User: The target is cysteine-rich DPF motif domain-containing protein 1: MEDRKNTEKTTFKCSLCDFTSRYDYYGRNPPFSKSIVLLEDAYLIQDPFSPTQSHLTIGSNCTLCSADVCVGQNCSIFYTKRFCIPCVKKNITEFPDEIKTELNKR

The starting antibody Fv is: VH: QVQLQESGPGLVKPSQTLSLTCSFSGFPPTEKMYNRGWIRQPSGKGLEWLAHINSTDRKDYNPSLKSRLTISKDTSKNQVSLKITSVTAADTAVYFCAHGRIFEGGFGYWGQGTLVTVSS VL: DIQMTQSTSSLSASVGDRVTITCRASQSIVGGLNWYQQKPGKAVKLLIYYASKLYSGVPSRFSGSGSGTDYTLTISSLQQEDFATYFCQQDHDKAWTFGQGTKLEIK

Co-folded model of the target and the binder:
Amino acid sequence: MEDRKNTEKTTFKCSLCDFTSRYDYYGRNPPFSKSIVLLEDAYLIQDPFSPTQSHLTIGSNCTLCSADVCVGQNCSIFYTKRFCIPCVKKNITEFPDEIKTELNKR
Amino acid sequence: QVQLQESGPGLVKPSQTLSLTCSFSGFPPTEKMYNRGWIRQPSGKGLEWLAHINSTDRKDYNPSLKSRLTISKDTSKNQVSLKITSVTAADTAVYFCAHGRIFEGGFGYWGQGTLVTVSS
Amino acid sequence: DIQMTQSTSSLSASVGDRVTITCRASQSIVGGLNWYQQKPGKAVKLLIYYASKLYSGVPSRFSGSGSGTDYTLTISSLQQEDFATYFCQQDHDKAWTFGQGTKLEIK
Repeated sequence: MEDRKNTEKTTFKCSLCDFTSRYDYYGRNPPFSKSIVLLEDAYLIQDPFSPTQSHLTIGSNCTLCSADVCVGQNCSIFYTKRFCIPCVKKNITEFPDEIKTELNKR
Repeated sequence: QVQLQESGPGLVKPSQTLSLTCSFSGFPPTEKMYNRGWIRQPSGKGLEWLAHINSTDRKDYNPSLKSRLTISKDTSKNQVSLKITSVTAADTAVYFCAHGRIFEGGFGYWGQGTLVTVSS
Repeated sequence: DIQMTQSTSSLSASVGDRVTITCRASQSIVGGLNWYQQKPGKAVKLLIYYASKLYSGVPSRFSGSGSGTDYTLTISSLQQEDFATYFCQQDHDKAWTFGQGTKLEIK
């Protein structure tokens, strides 16, 4: 049963862009799927168009600075965990060359 | 040469606050993608993670101990400190500090440990 | 909290043996599983991270495997220096937890 105190916490807002969305779950062990455990806490929304009623990640917390960031290419990148683009750019020498190449494509 | 050195009181009386400090040296000054923290081991027992802190002051605590724990860092001295309030005999253990890179798992570097005994 | 169980607390073996140490999580940890070696008087050593990745400087006779809740550390040909206590640890959850340890002793 969902806690009514969390109504205000059911809205995700990206710290880097204007993206805002409601979300159905925040965490890494969603109770609605035993076969899927996320590598990190993430904001999930149920895909109403999925024939399997799967969930989509819409955002998470930057591993370095904790900021809420959406999955958009201009806001974050995933490499083992999610990082906001500003943190990746500030610390680019610590990231593998694959990430440098990925940033240049964007 | 990487070195981690724990410093602590050795003996602490019950109900007092245990304060530990770890000095980190030999790491690249530009490295920011790490966690640094504390693990303890009571005599003849297993390992218990206590807390860790990253370069941007994000902190995570063992939830069973969180009300008694405070982790902090002093970046200018390359030090990380842990305080445990209201200690009892159950807090007697060897205390280790450790350093782990975020792109690896766990803790790749450990100190030798320092024994803290809680006794009257 | 995610409980980590090493069902064998002590294990006897001879040099040259293939040794397997097991670790079970109370819920899936998605490969967020590390293995450590502890010897008296020495710093704890990380051996394996992310269930199967060999840490730098660790001999190739050590390997890790597993997924979900069940994980193993294997030493393919035991050496004299491998007699130690081995701990598994999960870092999938925010509350990191260790197994109880498995002591590997000379037969």

Where do they meet?

Reply: The heavy chain (HC) covers a largely hydrophobic patch around target Leu64, Tyr79, Phe83 and Phe95, while the light chain (LC) meets target Arg28, Val37 and Leu39. Binder residues carry HC or LC, unprefixed residues are the target's, and numbering is sequential along each chain. Nothing here has been made or tested; structures and outcomes alike are computed. Each mutant is compared with the reference, the best design so far.

User: HC Met33 nestles among Leu64, Phe83, Glu94 and Phe95, HC Ser55 grazes Leu64, and LC His92 holds Arg28. What does HC M33Y + HC S55L + LC H92Y do to affinity?

Reply: It sharply reduces predicted affinity. No reliable binding arrangement emerges. Tyrosine may crowd the methionine's niche, but the mutations cannot be separated.

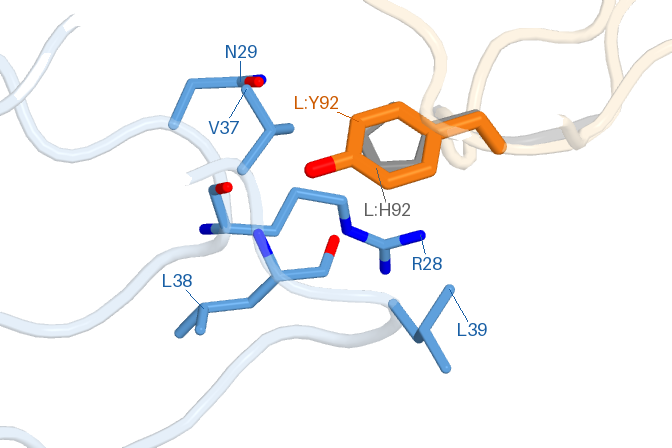
LC H92Y overlaid on the reference pose, with the old side chain gray, the new orange, and target Arg28, Val37 and Leu39 among those in blue. The close-ups each come from a single predicted structure, whose polar contacts are dashed; some don't hold up in repeat predictions, and the text doesn't count them.

User: LC Gln27 skims Asn29, and HC Met33 fills its niche. Briefly: HC M33N + LC Q27N and binding?

Reply: Predicted binding is impaired. The antibody's placement is uncertain, though a short, polar asparagine probably suits that hydrophobic niche poorly.

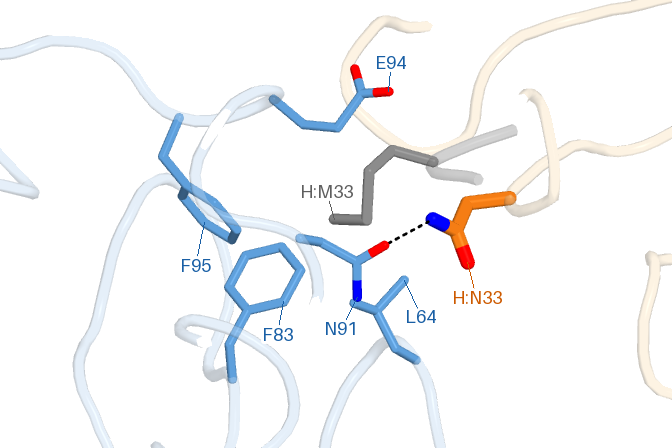
HC M33N with target Leu64, Phe83 and Phe95.

User: HC Thr30 and HC Ser55 brush Glu94 and Leu64 respectively, and LC Ser28 rests on Val37. Does HC T30Y + HC S55L + LC S28G compromise recognition?

Reply: Yes, predicted recognition is severely compromised. There is no dependable structure to explain why. HC S55L appears in both large losses so far, but never alone.

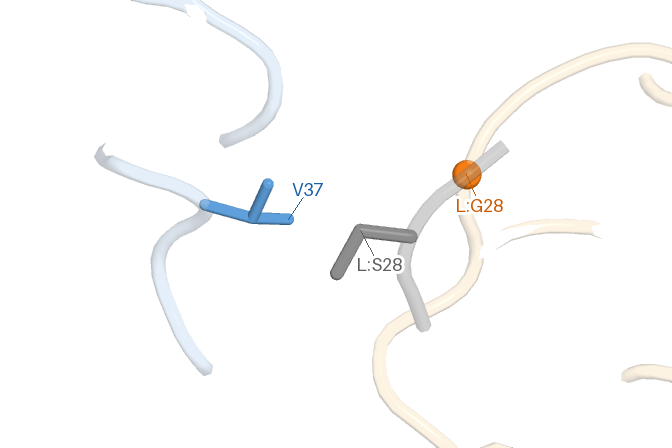
LC S28G with target Val37.

User: HC Arg58 only grazes Cys62, Thr63 and Ser66. Does HC R58V cost us any binding?

Reply: No, it gains predicted binding and becomes the reference. Valine settles against Cys65 and Ser66, suggesting that a compact, nonpolar side chain fits better than a long, charged one.

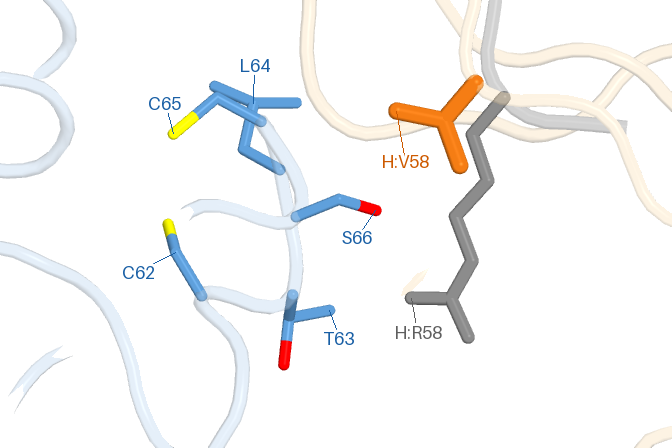
HC R58V with target Cys62 through Ser66.

User: HC Lys32 contacts Asn91 and Glu94, HC Val58 meets Cys65 and Ser66, and LC His92 holds Arg28. If I introduce HC K32F + HC V58H + LC H92A, what happens to binding?

Reply: Computed binding decreases greatly. The complex cannot be modelled confidently, but losing both valine and histidine packing could loosen both chains.

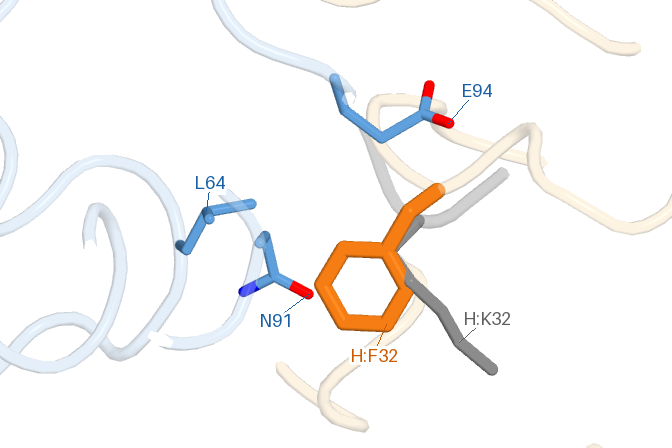
HC K32F with target Leu64, Asn91 and Glu94.

User: LC Val30 lies against Val37 and Leu39. HC Glu31 skims Glu94, and LC Lys94 now only brushes Met1, Arg28 and Asp41. Does HC E31Y + LC V30L + LC K94A reduce the antibody's hold?

Reply: Yes, the predicted hold is reduced. Leucine adds Leu38 and HC Phe103 reaches Glu94, while tyrosine stays peripheral and alanine makes no lasting contact. These contacts do not clearly explain the loss.

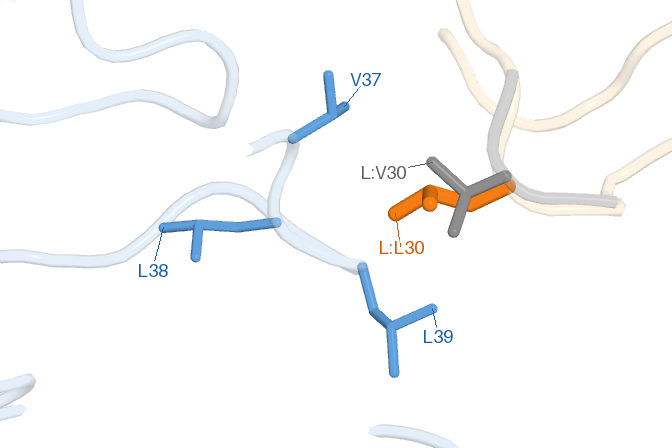
LC V30L with target Val37, Leu38 and Leu39.

User: HC Met33 and HC Phe103 both press on Phe83 and Phe95, while LC Gln27 skims Asn29. What does HC M33K + HC F103S + LC Q27Y do to affinity?

Reply: It greatly reduces expected affinity. No trustworthy pose emerges. Placing a charge in the hydrophobic patch while removing an aromatic ring plausibly undermines it.

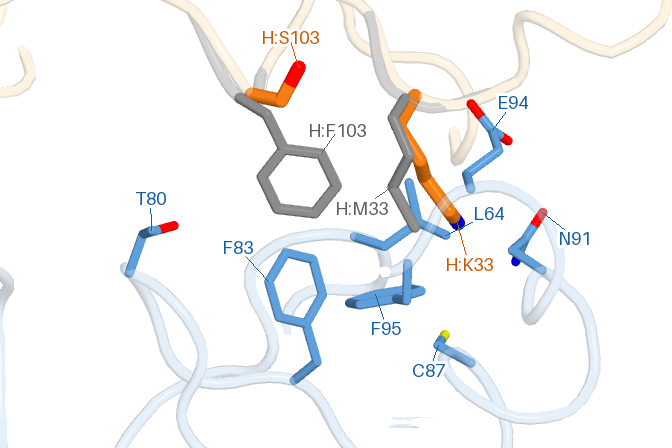
HC M33K + HC F103S overlaid on the reference pose, with target Leu64, Phe83 and Phe95.

User: HC Glu104 has no persistent target contact. Briefly: HC E104Q and binding?

Reply: It impairs predicted binding. Glutamine has none either, so contacts offer no explanation; the charge might matter indirectly.

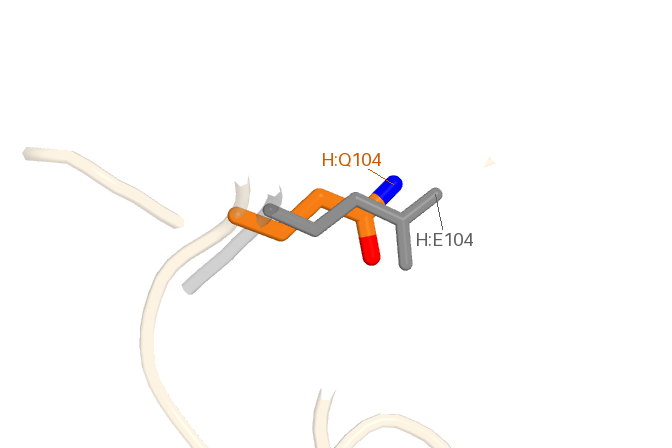
HC E104Q, with no target residue close enough to draw.

User: HC Thr56 touches Leu64 and hydrogen-bonds to its backbone, while LC Asp93 grazes Arg28. Does HC T56Y + LC D93F compromise recognition?

Reply: No, predicted recognition improves, and both mutations join the reference. Tyrosine stays against Leu64 but hydrogen-bonds to Asn91 instead, and phenylalanine covers Arg28 and Val37. HC Ile102 also reaches Phe83, and LC Gln27 bonds to Asn29. Either new ring could help by burying more surface.

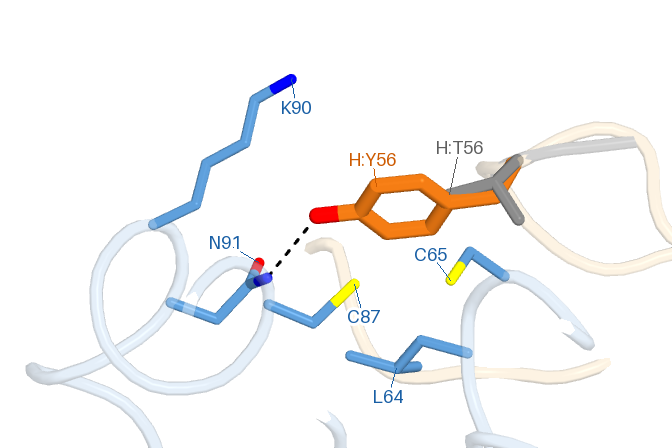
HC T56Y with target Leu64, Cys65 and Asn91.

User: HC Asn54 hydrogen-bonds to Leu64's backbone, and HC Tyr56 to Asn91. Does HC N54T + HC Y56H cost us anything?

Reply: Yes, some predicted binding is lost. Histidine still leans on Leu64, but threonine only brushes Thr63 and Leu64. Both hydrogen bonds disappear, which is the likely cost.

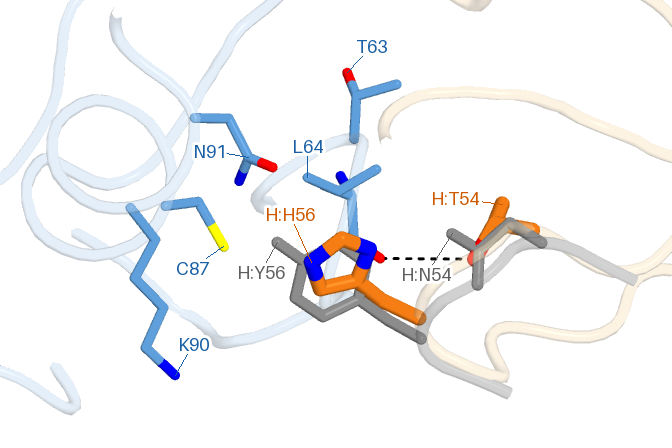
HC N54T + HC Y56H with target Thr63, Leu64 and Asn91.

User: HC Asn54 bonds to Leu64, HC Phe103 meets Tyr79, Phe83 and Phe95, and LC Val30 covers Val37 and Leu39. I'm planning HC N54S + HC F103L + LC V30Q. What happens to binding?

Reply: Modelled binding decreases steeply. Leucine and glutamine keep the old partners, and glutamine adds a bond to Val37's backbone, but serine loses the Leu64 bond. That loss, or a polar glutamine on a hydrophobic surface, may be responsible.

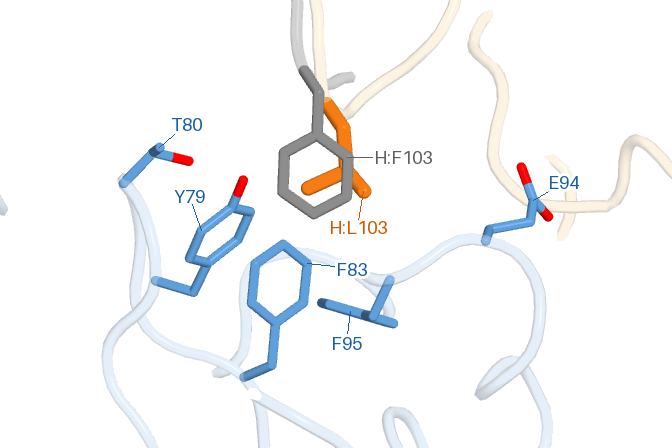
HC F103L with target Tyr79, Phe83 and Phe95.

User: HC Lys32 bonds through its backbone to Glu94, HC Tyr56 contacts Leu64 and Asn91, and HC Phe103 meets that aromatic cluster. Does HC K32G + HC Y56R + HC F103L reduce the hold?

Reply: No, the predicted hold becomes firmer, making this the reference. Glycine keeps the backbone bond, arginine keeps Leu64 without the Asn91 bond, and leucine adds Glu94 to its aromatic partners. No mutation earns sole credit, but HC F103L is evidently tolerable in this combination.

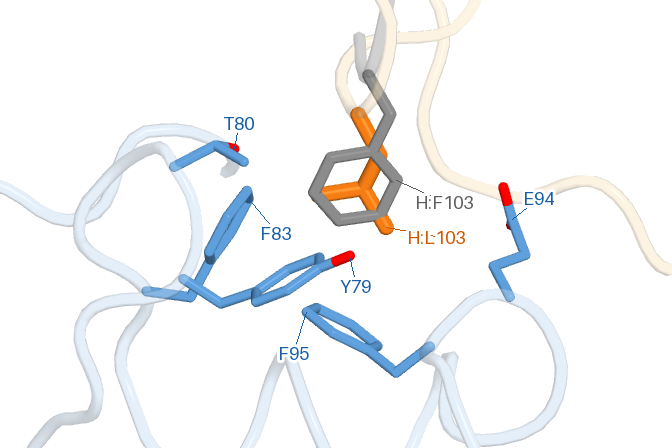
HC F103L with target Tyr79, Phe83, Glu94 and Phe95.

User: HC Gly32 bonds to Glu94, HC Arg56 rests on Leu64, and LC Val30 spans Val37 and Leu39. What does HC G32Y + HC R56M + LC V30T do to affinity?

Reply: It reduces computed affinity. The backbone bond survives and the new methionine adds Cys65, but threonine misses Leu39, HC Met33 loses Leu64, and HC Leu103 loses Glu94. Looser packing may explain it.

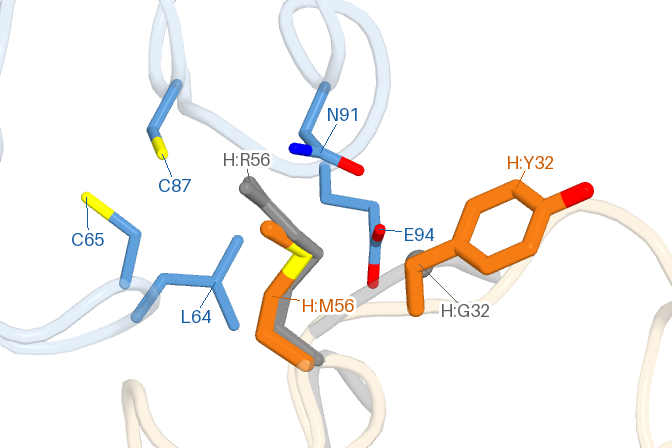
HC G32Y + HC R56M with target Leu64, Cys65 and Glu94.

User: LC His92 now lies against Arg28 and Leu39, hydrogen-bonding to Arg28 and Leu38's backbone. Briefly: LC H92R and binding?

Reply: It impairs modelled binding. Arginine keeps the backbone bond to Arg28 and bonds to Leu39's backbone, but brings its positive charge beside Arg28, where repulsion is likely.

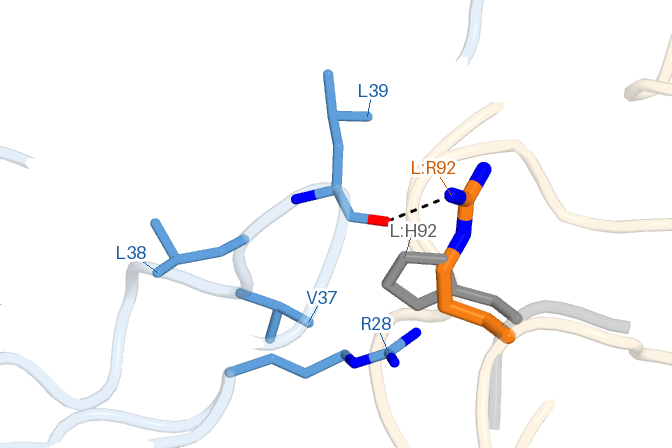
LC H92R with target Arg28, Leu38 and Leu39.

User: HC Arg56 touches Leu64, and LC Phe93 covers Arg28, Asn29 and Val37. Does HC R56S + LC F93W compromise recognition?

Reply: No, predicted recognition is about the same, and the reference stays. Both replacements keep those partners, which probably suffices. LC His92 gains Val37, while LC Gln27 loses its Asn29 bond.

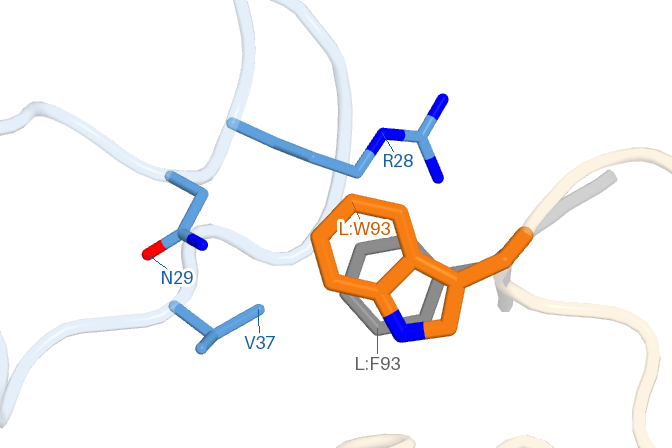
LC F93W with target Arg28, Asn29 and Val37.

User: HC Met33 contacts Leu64, Phe83, Asn91, Glu94 and Phe95, and LC Phe93 covers Arg28, Asn29 and Val37. Does HC M33I + LC F93S cost us binding?

Reply: Yes, predicted binding falls. Isoleucine keeps methionine's partners, but serine merely grazes Arg28. The missing ring is a plausible cause, although HC Ile102 also loses Phe83 and HC Leu103 loses Glu94.

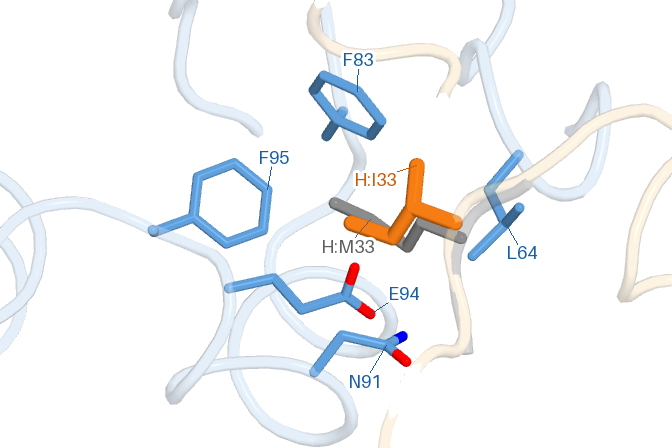
HC M33I with target Leu64, Phe83 and Phe95.

User: HC Arg101 skims Glu94, and LC Ser28 rests on Val37. If I introduce HC R101T + LC S28V, what happens to binding?

Reply: Expected binding decreases. Valine keeps Val37, which LC His92 also reaches, but threonine has no stable contact and HC Leu103 loses Glu94. Removing a positive charge near Glu94 may contribute.

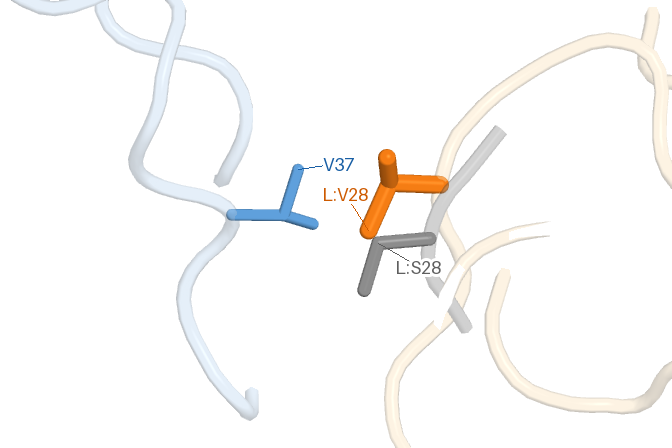
LC S28V with target Val37.

User: Which design is best overall?

Reply: The one carrying HC K32G + HC T56R + HC R58V + HC F103L + LC D93F. Its predicted binding is far better than the start's, and its interface is confidently modelled: VH: QVQLQESGPGLVKPSQTLSLTCSFSGFPPTEGMYNRGWIRQPSGKGLEWLAHINSRDVKDYNPSLKSRLTISKDTSKNQVSLKITSVTAADTAVYFCAHGRILEGGFGYWGQGTLVTVSS VL: DIQMTQSTSSLSASVGDRVTITCRASQSIVGGLNWYQQKPGKAVKLLIYYASKLYSGVPSRFSGSGSGTDYTLTISSLQQEDFATYFCQQDHFKAWTFGQGTKLEIK

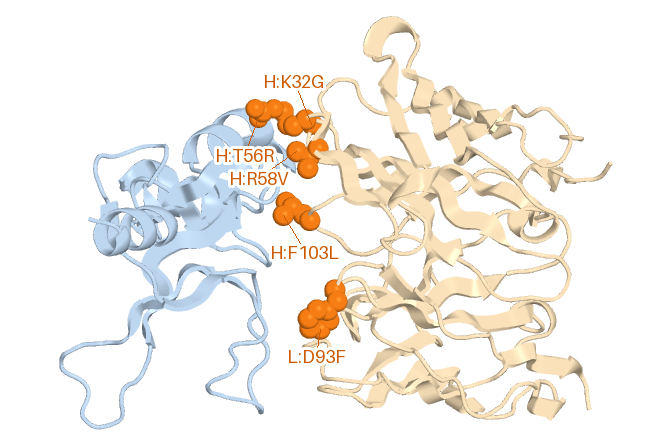
The final complex, with the target pale blue, the binder pale orange, and side chains that differ from the start as orange spheres.

User: What does this target want from a binder?

Reply: The predictions favor hydrophobic side chains against Phe83 and Phe95, supplied by HC Met33 and HC Leu103, with HC Ile102 alongside. They also favor HC Asn54 bonding to Leu64's backbone and a compact HC Val58 against Cys65. HC Gly32 bonds to Glu94 without a side chain, and HC position 56 reaches Leu64 with varied residues. On the other chain, they favor nonpolar LC Val30 over Val37 and Leu39, LC His92 beside Arg28, and an aromatic ring at LC position 93.

They disfavor arginine at LC position 92 and glutamine in place of HC Glu104. Less certainly, since the evidence comes from combined mutations, they disfavor polar or charged replacements for HC Met33, leucine at HC position 55, and giving up the HC Asn54 hydrogen bond.